# Fitting a minibinder to a Frankia recombinase domain

The surface this binder covers is a mostly helical patch, edged by loops, on a resolvase/invertase-type recombinase catalytic domain-containing protein from Frankia. The binder has 72 residues and faces the patch with its second and third helices.

Target sequence: MTTARSAAFGYIAVQHADEAEIEQFHDELMAYAKDHTLAIVEIYVDRRIIPGSLLRPGLDILISSLKEYDSARVLVPTADHLSPADSVRTAILAHLTALRAVVVVTA

Starting binder sequence: SEEEKKELREEIKEVYEEILKVLKREKDKDKRDGLKNIIADIFRAAIEGDEEIAKYMLKVMREIENFLKENN

Predicted starting complex, target first:
């Protein structure tokens, strides 16, 4: 039995800094959290992601924040937001799991 | 270069082995086995990847190692 909402982080990555698209993803993550009794700590956004690039400073900050929690959920609209590359996405998922996070795909 | 790739692979193996040593401290068999599988997947991706991917995976492995040492 839980009397408080479980902690969650959101993560969004977009190729173009389309703020309408980001707002839509943000609203989707907020709605998911509300529907599942999750307390959003922060939603991190990486803008202008270059395909194939390994640079995701927003994700790096999210990972640093996760270390302060015994467990948390990481909400993403689709798994491609973590990376479109299979091996990199697998490593990021593994890293998050090692930090005791549960990744949730909301779309 | 060939020398840089060899050094990188040796570093990856060293960090992998250190992570496995730290995991021996974990008493919960299910948690230990789960983390071993996760690290094995990262290790495999590091060895099979090109130099850029291998460097990235090494970074991830070092961060996991540090986290485990601080929390065990």
């Amino acid at each position: 039995m839980t009397t408080a909402r479980s902690a969650a982080f959101g993560y969004i990555a977009v190729q173009h800094a389309d703020e309408a698209e980001i707002e839509q993803f943000h609203d989707e993550l907020m709605a998911y959290a509300k529907d599942h009794t999750l307390a959003i700590v922060e939603i991190y956004v990486d803008r202008r992601i270059i395909p194939g690039s390994l640079l995701r400073p927003g994700l790096d900050i999210l990972i640093s924040s996760l270390k302060e929690y015994d467990s948390a959920r990481v909400l993403v609209p689709t798994a491609d937001h973590l990376s479109p590359a299979d091996s990199v996405r697998t490593a990021i998922l593994a890293h998050l799991t090692a930090l005791r996070a549960v990744v949730v795909v909301t779309a | 270069s060939e020398e840089e790739k060899k050094e990188l692979r040796e570093e990856i193996k060293e960090v992998y082995e250190e992570i496995l040593k730290v995991l021996k401290r974990e008493k919960d068999k299910d948690k230990r086995d789960g983390l071993k599988n996760i690290i094995a997947d990262i290790f495999r991706a590091a060895i099979e990847g090109d130099e850029e991917i291998a460097k990235y995976m090494l970074k991830v492995m070092r961060e996991i190692e540090n986290f485990l040492k601080e929390n065990n």

Every structure and binding outcome here is computed rather than measured. Each step makes one replacement in the incumbent, the best design so far, and is judged against it.

## Step 1: p.Tyr56Val

Q: What happens when p.Tyr56Val puts a small, branched side chain in the binder's third helix?

A: The variant is predicted to bind far more weakly. Tyr56 rests against the target's Leu54, in a loop, and Val88, in a helix. With valine, the model finds no reliable placement for the binder. Valine is hydrophobic but may be too short to span those residues.

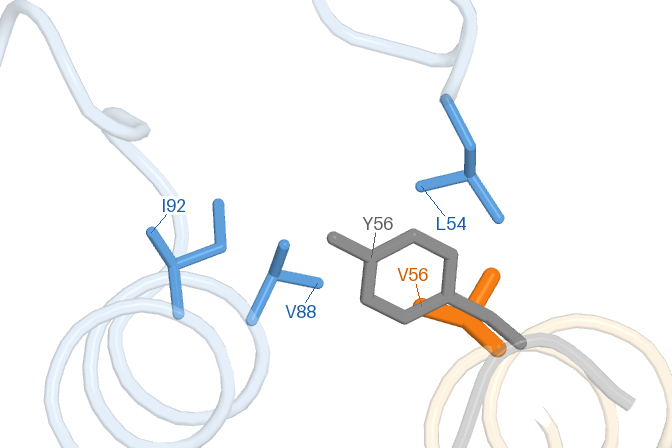
Close-up of p.Tyr56Val with target Leu54, Val88 and Ile92, showing the old side chain in gray, the new one in orange and target residues in blue. These views use one predicted model apiece and draw its polar contacts as dashes; some don't hold up in repeat predictions, and the text doesn't count them.

## Step 2: p.Glu63Arg

Q: How does p.Glu63Arg, a charge reversal further along that helix, fare?

A: Predicted affinity is much lower. Glu63 lies against the target's His95, whereas the arginine variant has no dependable docking arrangement. A longer, positive side chain may be a poor neighbour for this histidine.

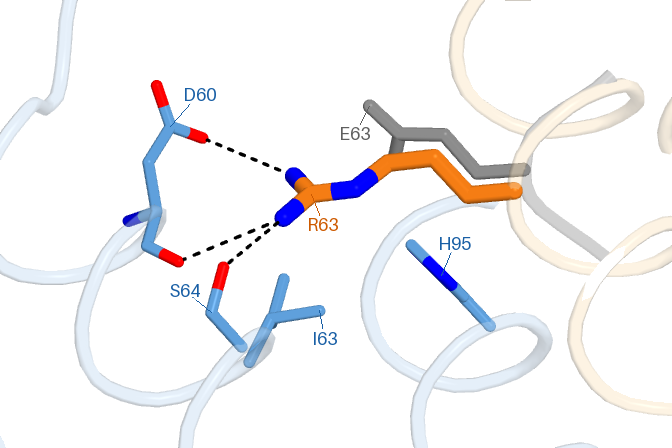
The p.Glu63Arg site with target Asp60, Ile63, Ser64 and His95.

## Step 3: p.Glu63Leu

Q: What does p.Glu63Leu, from acidic to hydrophobic, do?

A: It gives a poorer predicted binder. The contact with target His95 gives way to an uncertain pose. Leucine has no polar tip to offer histidine or water, which may matter here.

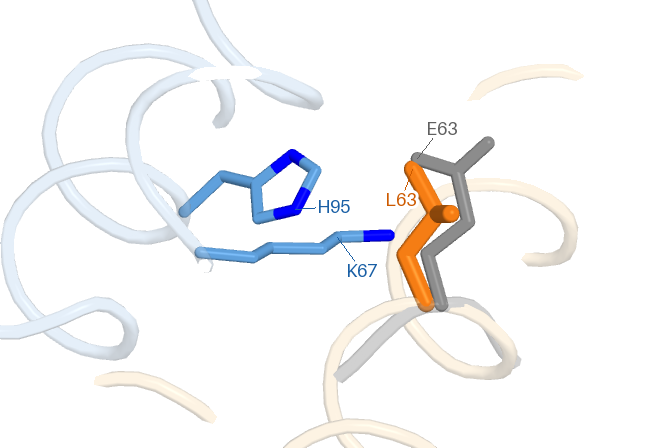
The p.Glu63Leu variant laid onto the earlier design's pose, with target Lys67 and His95.

## Step 4: p.Tyr56Gly

Q: What follows when p.Tyr56Gly removes a side chain altogether?

A: The design is far less likely to bind, by the model. No trustworthy complex emerges. Glycine has nothing to lay against target Leu54 and Val88, and its flexibility may also loosen the binder's helix.

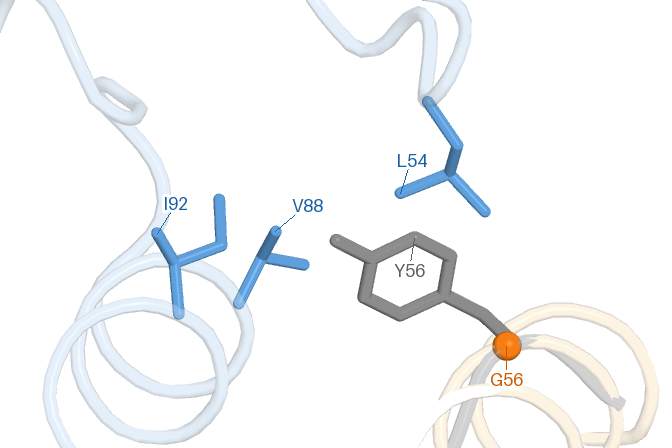
The p.Tyr56Gly variant laid onto the earlier design's pose, with target Leu54, Val88 and Ile92.

## Step 5: p.Glu63Gln

Q: How does exchanging an acid for its amide, p.Glu63Gln, affect the design?

A: Predicted affinity is about the same, so the starting design remains the incumbent. Gln63 sits against target His95 just as glutamate does. This suggests that a polar side chain of this shape is enough, even without a negative charge.

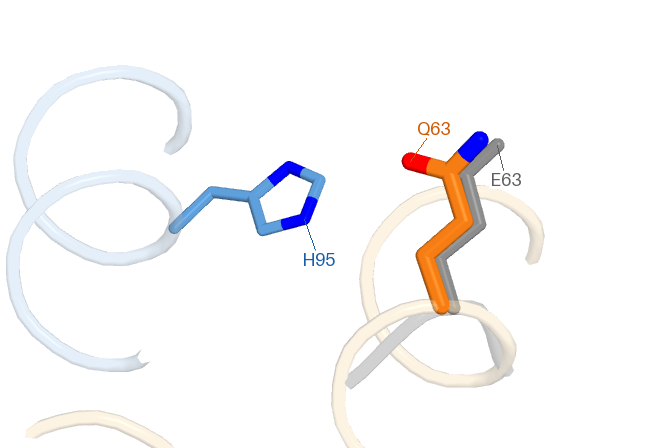
The p.Glu63Gln site beside target His95.

## Step 6: p.Ile64His

Q: What comes of p.Ile64His, which brings a polar ring into the third helix?

A: It is predicted to diminish binding sharply. Ile64 nestles against the target's His95 and Ala98, but the histidine variant cannot be placed with confidence. A flat ring with hydrogen-bonding needs probably fits badly where an aliphatic side chain sits.

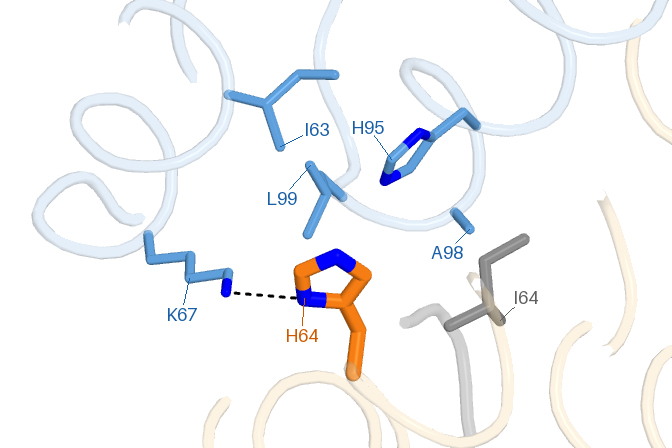
The p.Ile64His site with target Ile63, Lys67, His95, Ala98 and Leu99.

## Step 7: p.Val60Ser

Q: Where does p.Val60Ser, introducing a small hydroxyl side chain, leave the design?

A: It is predicted to bind about as tightly, and the incumbent stays. Like valine, Ser60 touches target His95, and it adds a hydrogen bond to it. Binder Ile42 also reaches His95, while target Val88 gains binder Met57 and loses Tyr56. These changes may cancel: a new hydrogen bond need not bring a net gain.

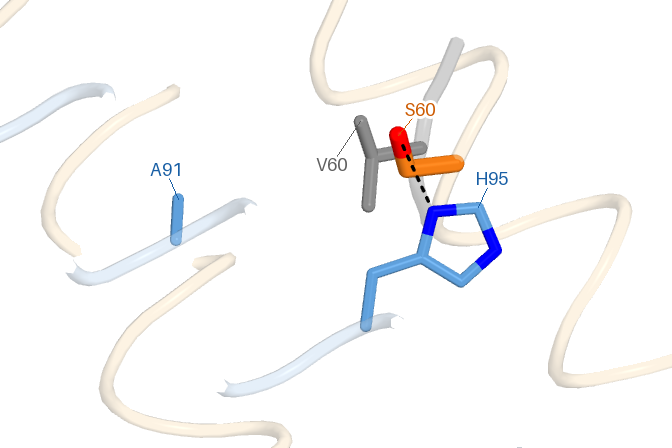
The p.Val60Ser site with target Ala91 and His95.

## Step 8: p.Tyr56Leu

Q: How does the model respond to p.Tyr56Leu, an aliphatic replacement for the aromatic ring?

A: The result is a much poorer predicted binder. Tyrosine's fit against target Leu54 and Val88 gives way to an unresolved pose. Leucine reaches further than valine, so hydrophobicity with moderate length seems insufficient.

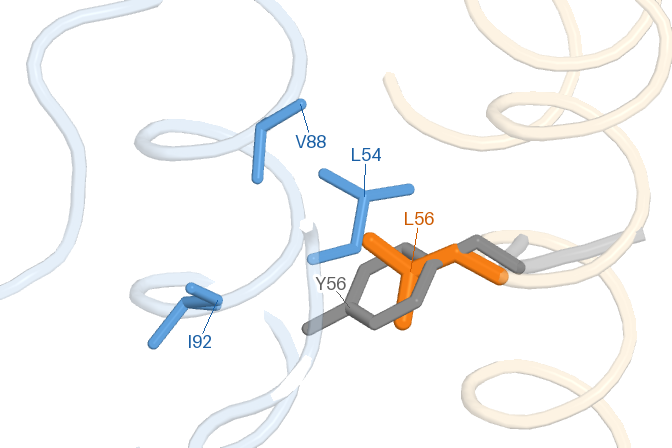
The p.Tyr56Leu site with target Leu54, Val88 and Ile92.

## Step 9: p.Ile42Val

Q: What is the effect of p.Ile42Val, which trims one carbon from a side chain in the second helix?

A: The variant is predicted to bind far more tightly and becomes the incumbent. Ile42 leans on target Ala94, whereas Val42 meets Thr90 and Ala91, a helical turn earlier. Binder Ile38 leaves target Thr97 for Thr90 and Leu93, and binder Leu35 picks up Thr97. The smaller side chain plausibly lets the two helices seat together more snugly.

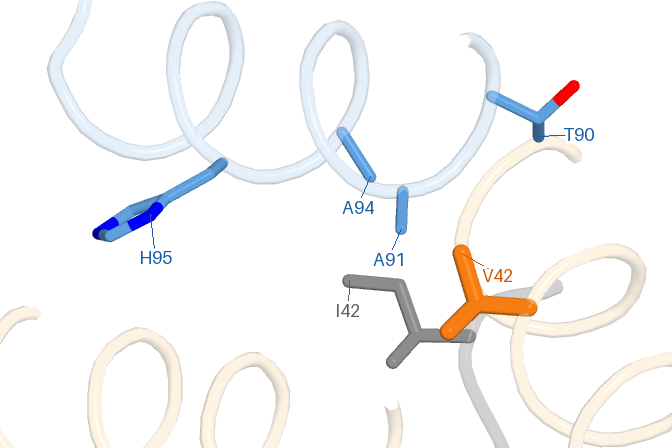
The p.Ile42Val site with target Thr90, Ala91, Ala94 and His95.

## Step 10: p.Glu63Ile

Q: With Val42 carried forward, how does p.Glu63Ile perform?

A: Predicted affinity falls steeply. Glutamate touches target His95, but isoleucine leaves the binder without a convincing pose. Taken with leucine, arginine and glutamine, this suggests a preference for a polar side chain that is neither very long nor positive.

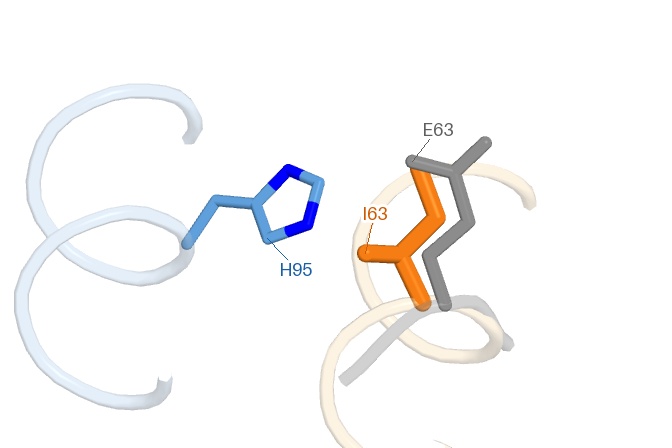
The p.Glu63Ile variant laid onto the earlier design's pose, with target His95.

## Step 11: p.Gly49Glu

Q: What does p.Gly49Glu do in the loop between the binder's second and third helices?

A: It is predicted to boost binding, and this design becomes the incumbent. Gly49 has no consistent contact with the target, while Glu49 lies against target Ser87 and hydrogen-bonds to it. A carboxylate is a natural partner for a serine, and the added anchor seems to outweigh binder Ile38 losing touch with target Thr90.

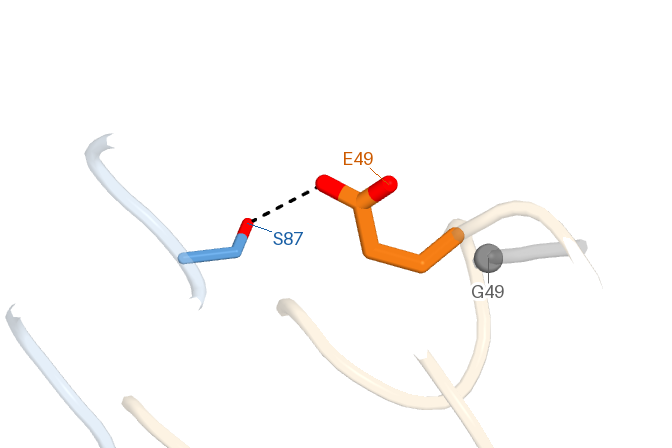
The p.Gly49Glu site beside target Ser87.

## Step 12: p.Tyr56Phe

Q: In the design with Val42 and Glu49, what follows from p.Tyr56Phe, which removes only a hydroxyl?

A: The variant is much less likely to bind, by the model. The binder shifts, and Phe56 merely grazes target Leu55 instead of resting on Leu54 and Val88. Binder Ile38 also loses target Leu93. The hydroxyl appears to matter, though the contacts do not show why, as no hydrogen bond is identified for Tyr56.

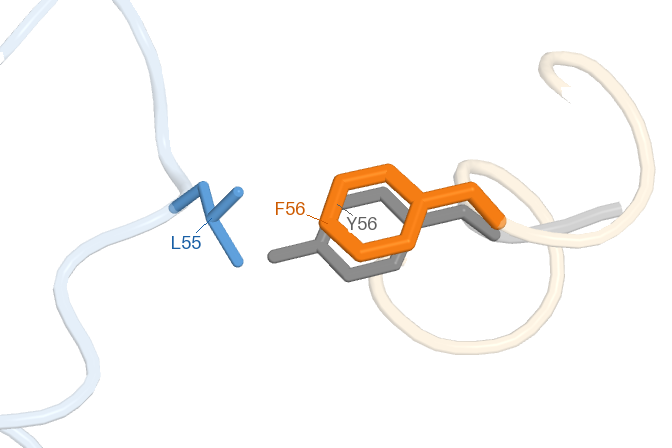
The p.Tyr56Phe site with target Leu55, the old binder laid onto the new pose.

## Step 13: p.Val60Ile

Q: How does adding one carbon through p.Val60Ile turn out?

A: Predicted affinity is essentially unchanged, and the incumbent is kept. Val60 by now touches target Ala91 as well as His95, and Ile60 does likewise. Binder Ala45 settles against target Ser87, while binder Glu52 parts from target Leu54. There seems to be room for the extra carbon but little reward.

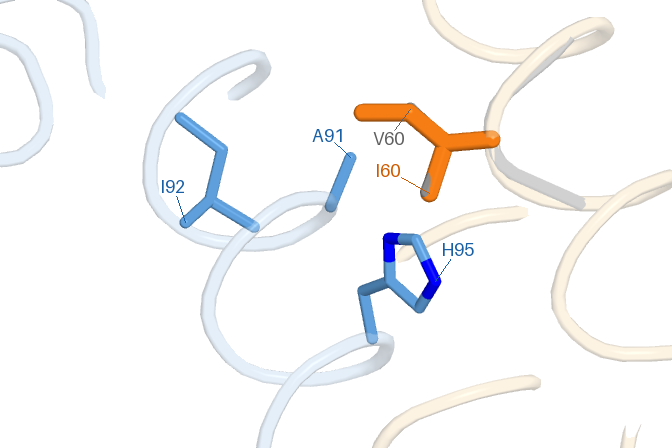
The p.Val60Ile site with target Ala91, Ile92 and His95.

## Step 14: p.Val60Trp

Q: And what about p.Val60Trp, placing a double ring at the same position?

A: This design is predicted to bind much more weakly, and its pose is uncertain. Since serine and isoleucine are tolerated, bulk is the likely cause: tryptophan probably overfills the space valine occupies against target Ala91 and His95.

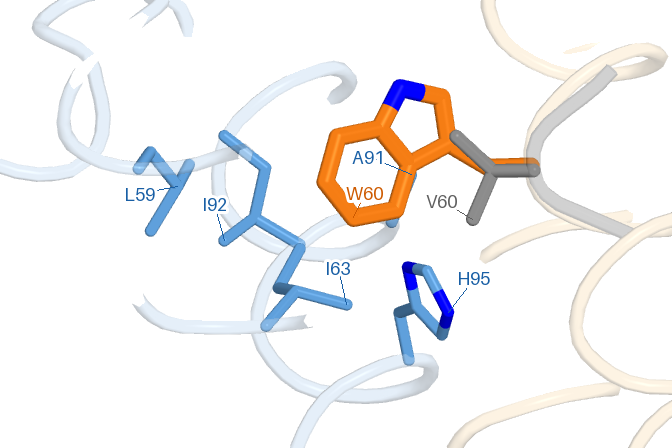
The p.Val60Trp site with target Leu59, Ile63, Ala91, Ile92 and His95.

## Step 15: p.Ala45Phe

Q: What happens when p.Ala45Phe adds a ring to the second helix?

A: Predicted affinity is far lower. Ala45 only brushes target Ser87, and the phenylalanine variant finds no secure docking position. A light contact need not mean spare room, and the ring may crowd this polar part of the target.

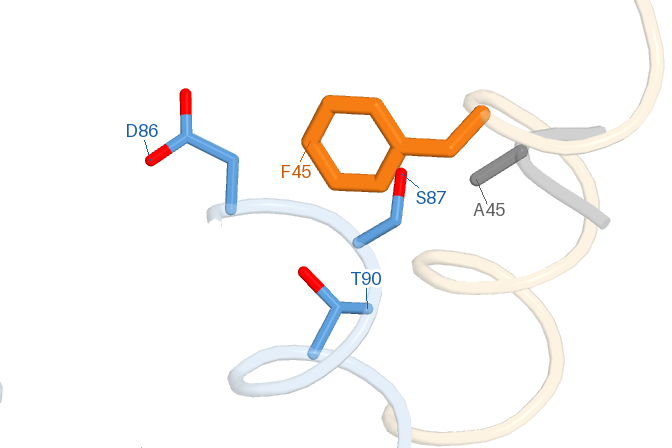
The p.Ala45Phe variant laid onto the earlier design's pose, with target Asp86, Ser87 and Thr90.

## Step 16: p.Tyr56Gln

Q: How does p.Tyr56Gln, with a flexible polar side chain, compare?

A: It is predicted to diminish binding greatly. The model cannot settle on a complex once tyrosine's packing against target Leu54 and Val88 is removed. Valine, glycine, leucine, phenylalanine and glutamine all fall far short, suggesting that the site needs ring and hydroxyl together.

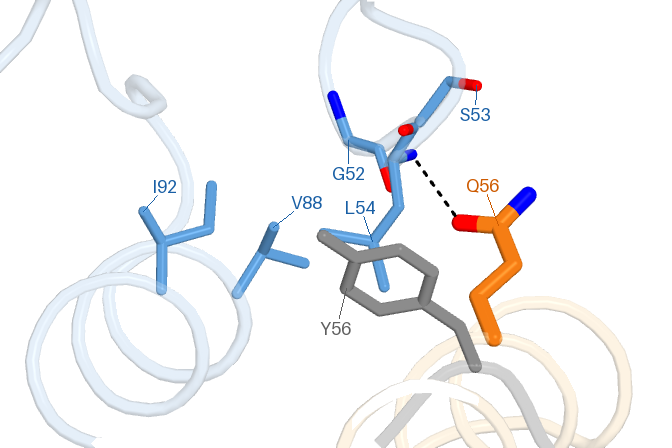
The p.Tyr56Gln site with target Gly52, Ser53, Leu54, Val88 and Ile92.

## Step 17: p.Met57Asn

Q: What results from p.Met57Asn, a shorter and more polar side chain in the third helix?

A: The design is less likely to bind, by the model. Met57 presses against target Ser87 and Ala91, which Asn57 only skims. Binder Ala45 gains contact with Ser87, but that apparently cannot make up for methionine's reach and nonpolar surface.

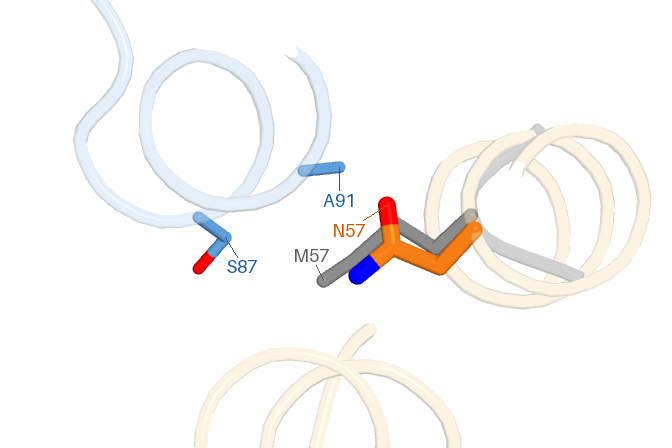
The p.Met57Asn site with target Ser87 and Ala91.

## Step 18: p.Ile38Lys

Q: What does a positive charge in the second helix, through p.Ile38Lys, bring?

A: The variant is a comparable predicted binder and does not displace the incumbent. Ile38 touches target Leu93 and Ala94, while Lys38 touches Ala94 and Thr97. Lysine's carbon chain may supply similar packing while its charged tip stays in water.

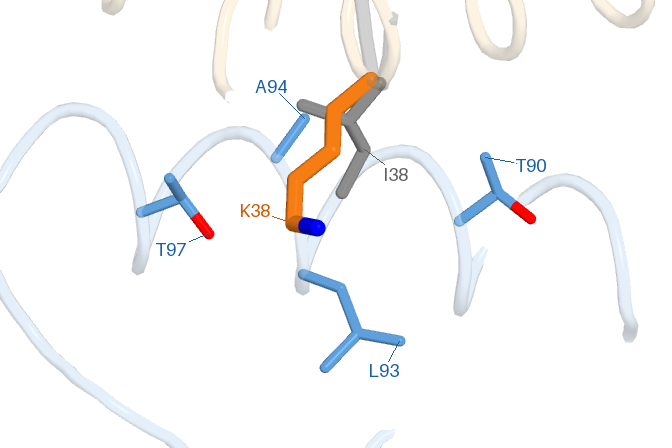
The p.Ile38Lys site with target Thr90, Leu93, Ala94 and Thr97.

## Step 19: p.Glu52Phe

Q: How does p.Glu52Phe, from acid to aromatic early in the third helix, affect the design?

A: Predicted affinity stays about level, so the incumbent stands. Phe52 lies against target Leu54 as glutamate does, and binder Ile53 gains contact with target Leu54 and Val88. A ring suits a leucine neighbour, but the contacts do not explain why the added packing yields no gain.

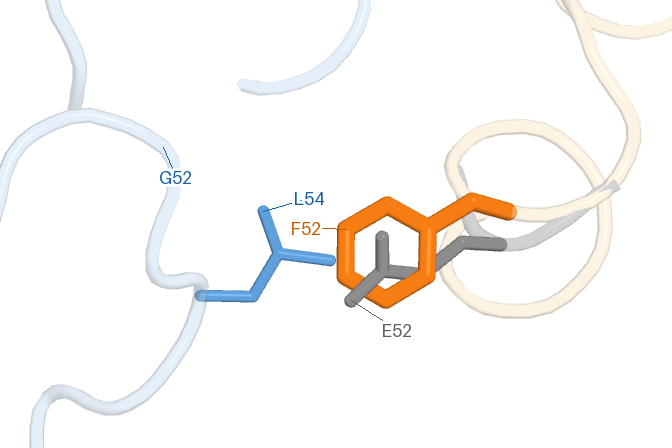
The p.Glu52Phe site with target Gly52 and Leu54.

## The resulting design

The best design overall comes from step 11 and carries p.Ile42Val and p.Gly49Glu. It is predicted to bind far more tightly than the starting design, and its interface is modelled with confidence.

Final binder sequence: SEEEKKELREEIKEVYEEILKVLKREKDKDKRDGLKNIIADVFRAAIEEDEEIAKYMLKVMREIENFLKENN

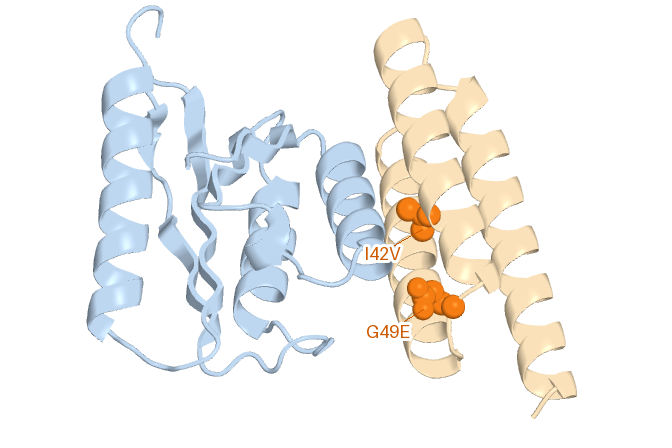
The whole final complex, with the target in pale blue, the binder in pale orange and side chains that differ from the start as orange spheres.

## What this target wants from a binder

The predictions favor close, mostly nonpolar packing along the target helix from Ser87 to Leu99. On the binder's second helix, they prefer valine to isoleucine at 42, facing target Thr90 and Ala91, and alanine to phenylalanine at 45. In the following loop, they favor Glu49, which hydrogen-bonds to target Ser87.

On the third helix, they favor tyrosine at 56 against target Leu54 and Val88, methionine's reach at 57 against Ser87 and Ala91, and aliphatic Ile64 against Ala94, His95 and Ala98. Beside target His95, binder position 60 accepts serine, valine or isoleucine, and 63 accepts glutamate or glutamine.

Binder positions 38 and 52 look more permissive, taking lysine and phenylalanine respectively. Binder Leu35, on target Thr97 and Ala98, and Phe67, on target Lys67, Ala98, Leu99 and Arg100, complete the interface but remain untested.

The predictions argue against replacing binder Tyr56, even with phenylalanine, and against bulky rings at 45 or 60, a short polar residue at 57, histidine at 64, and arginine or branched hydrophobic side chains at 63.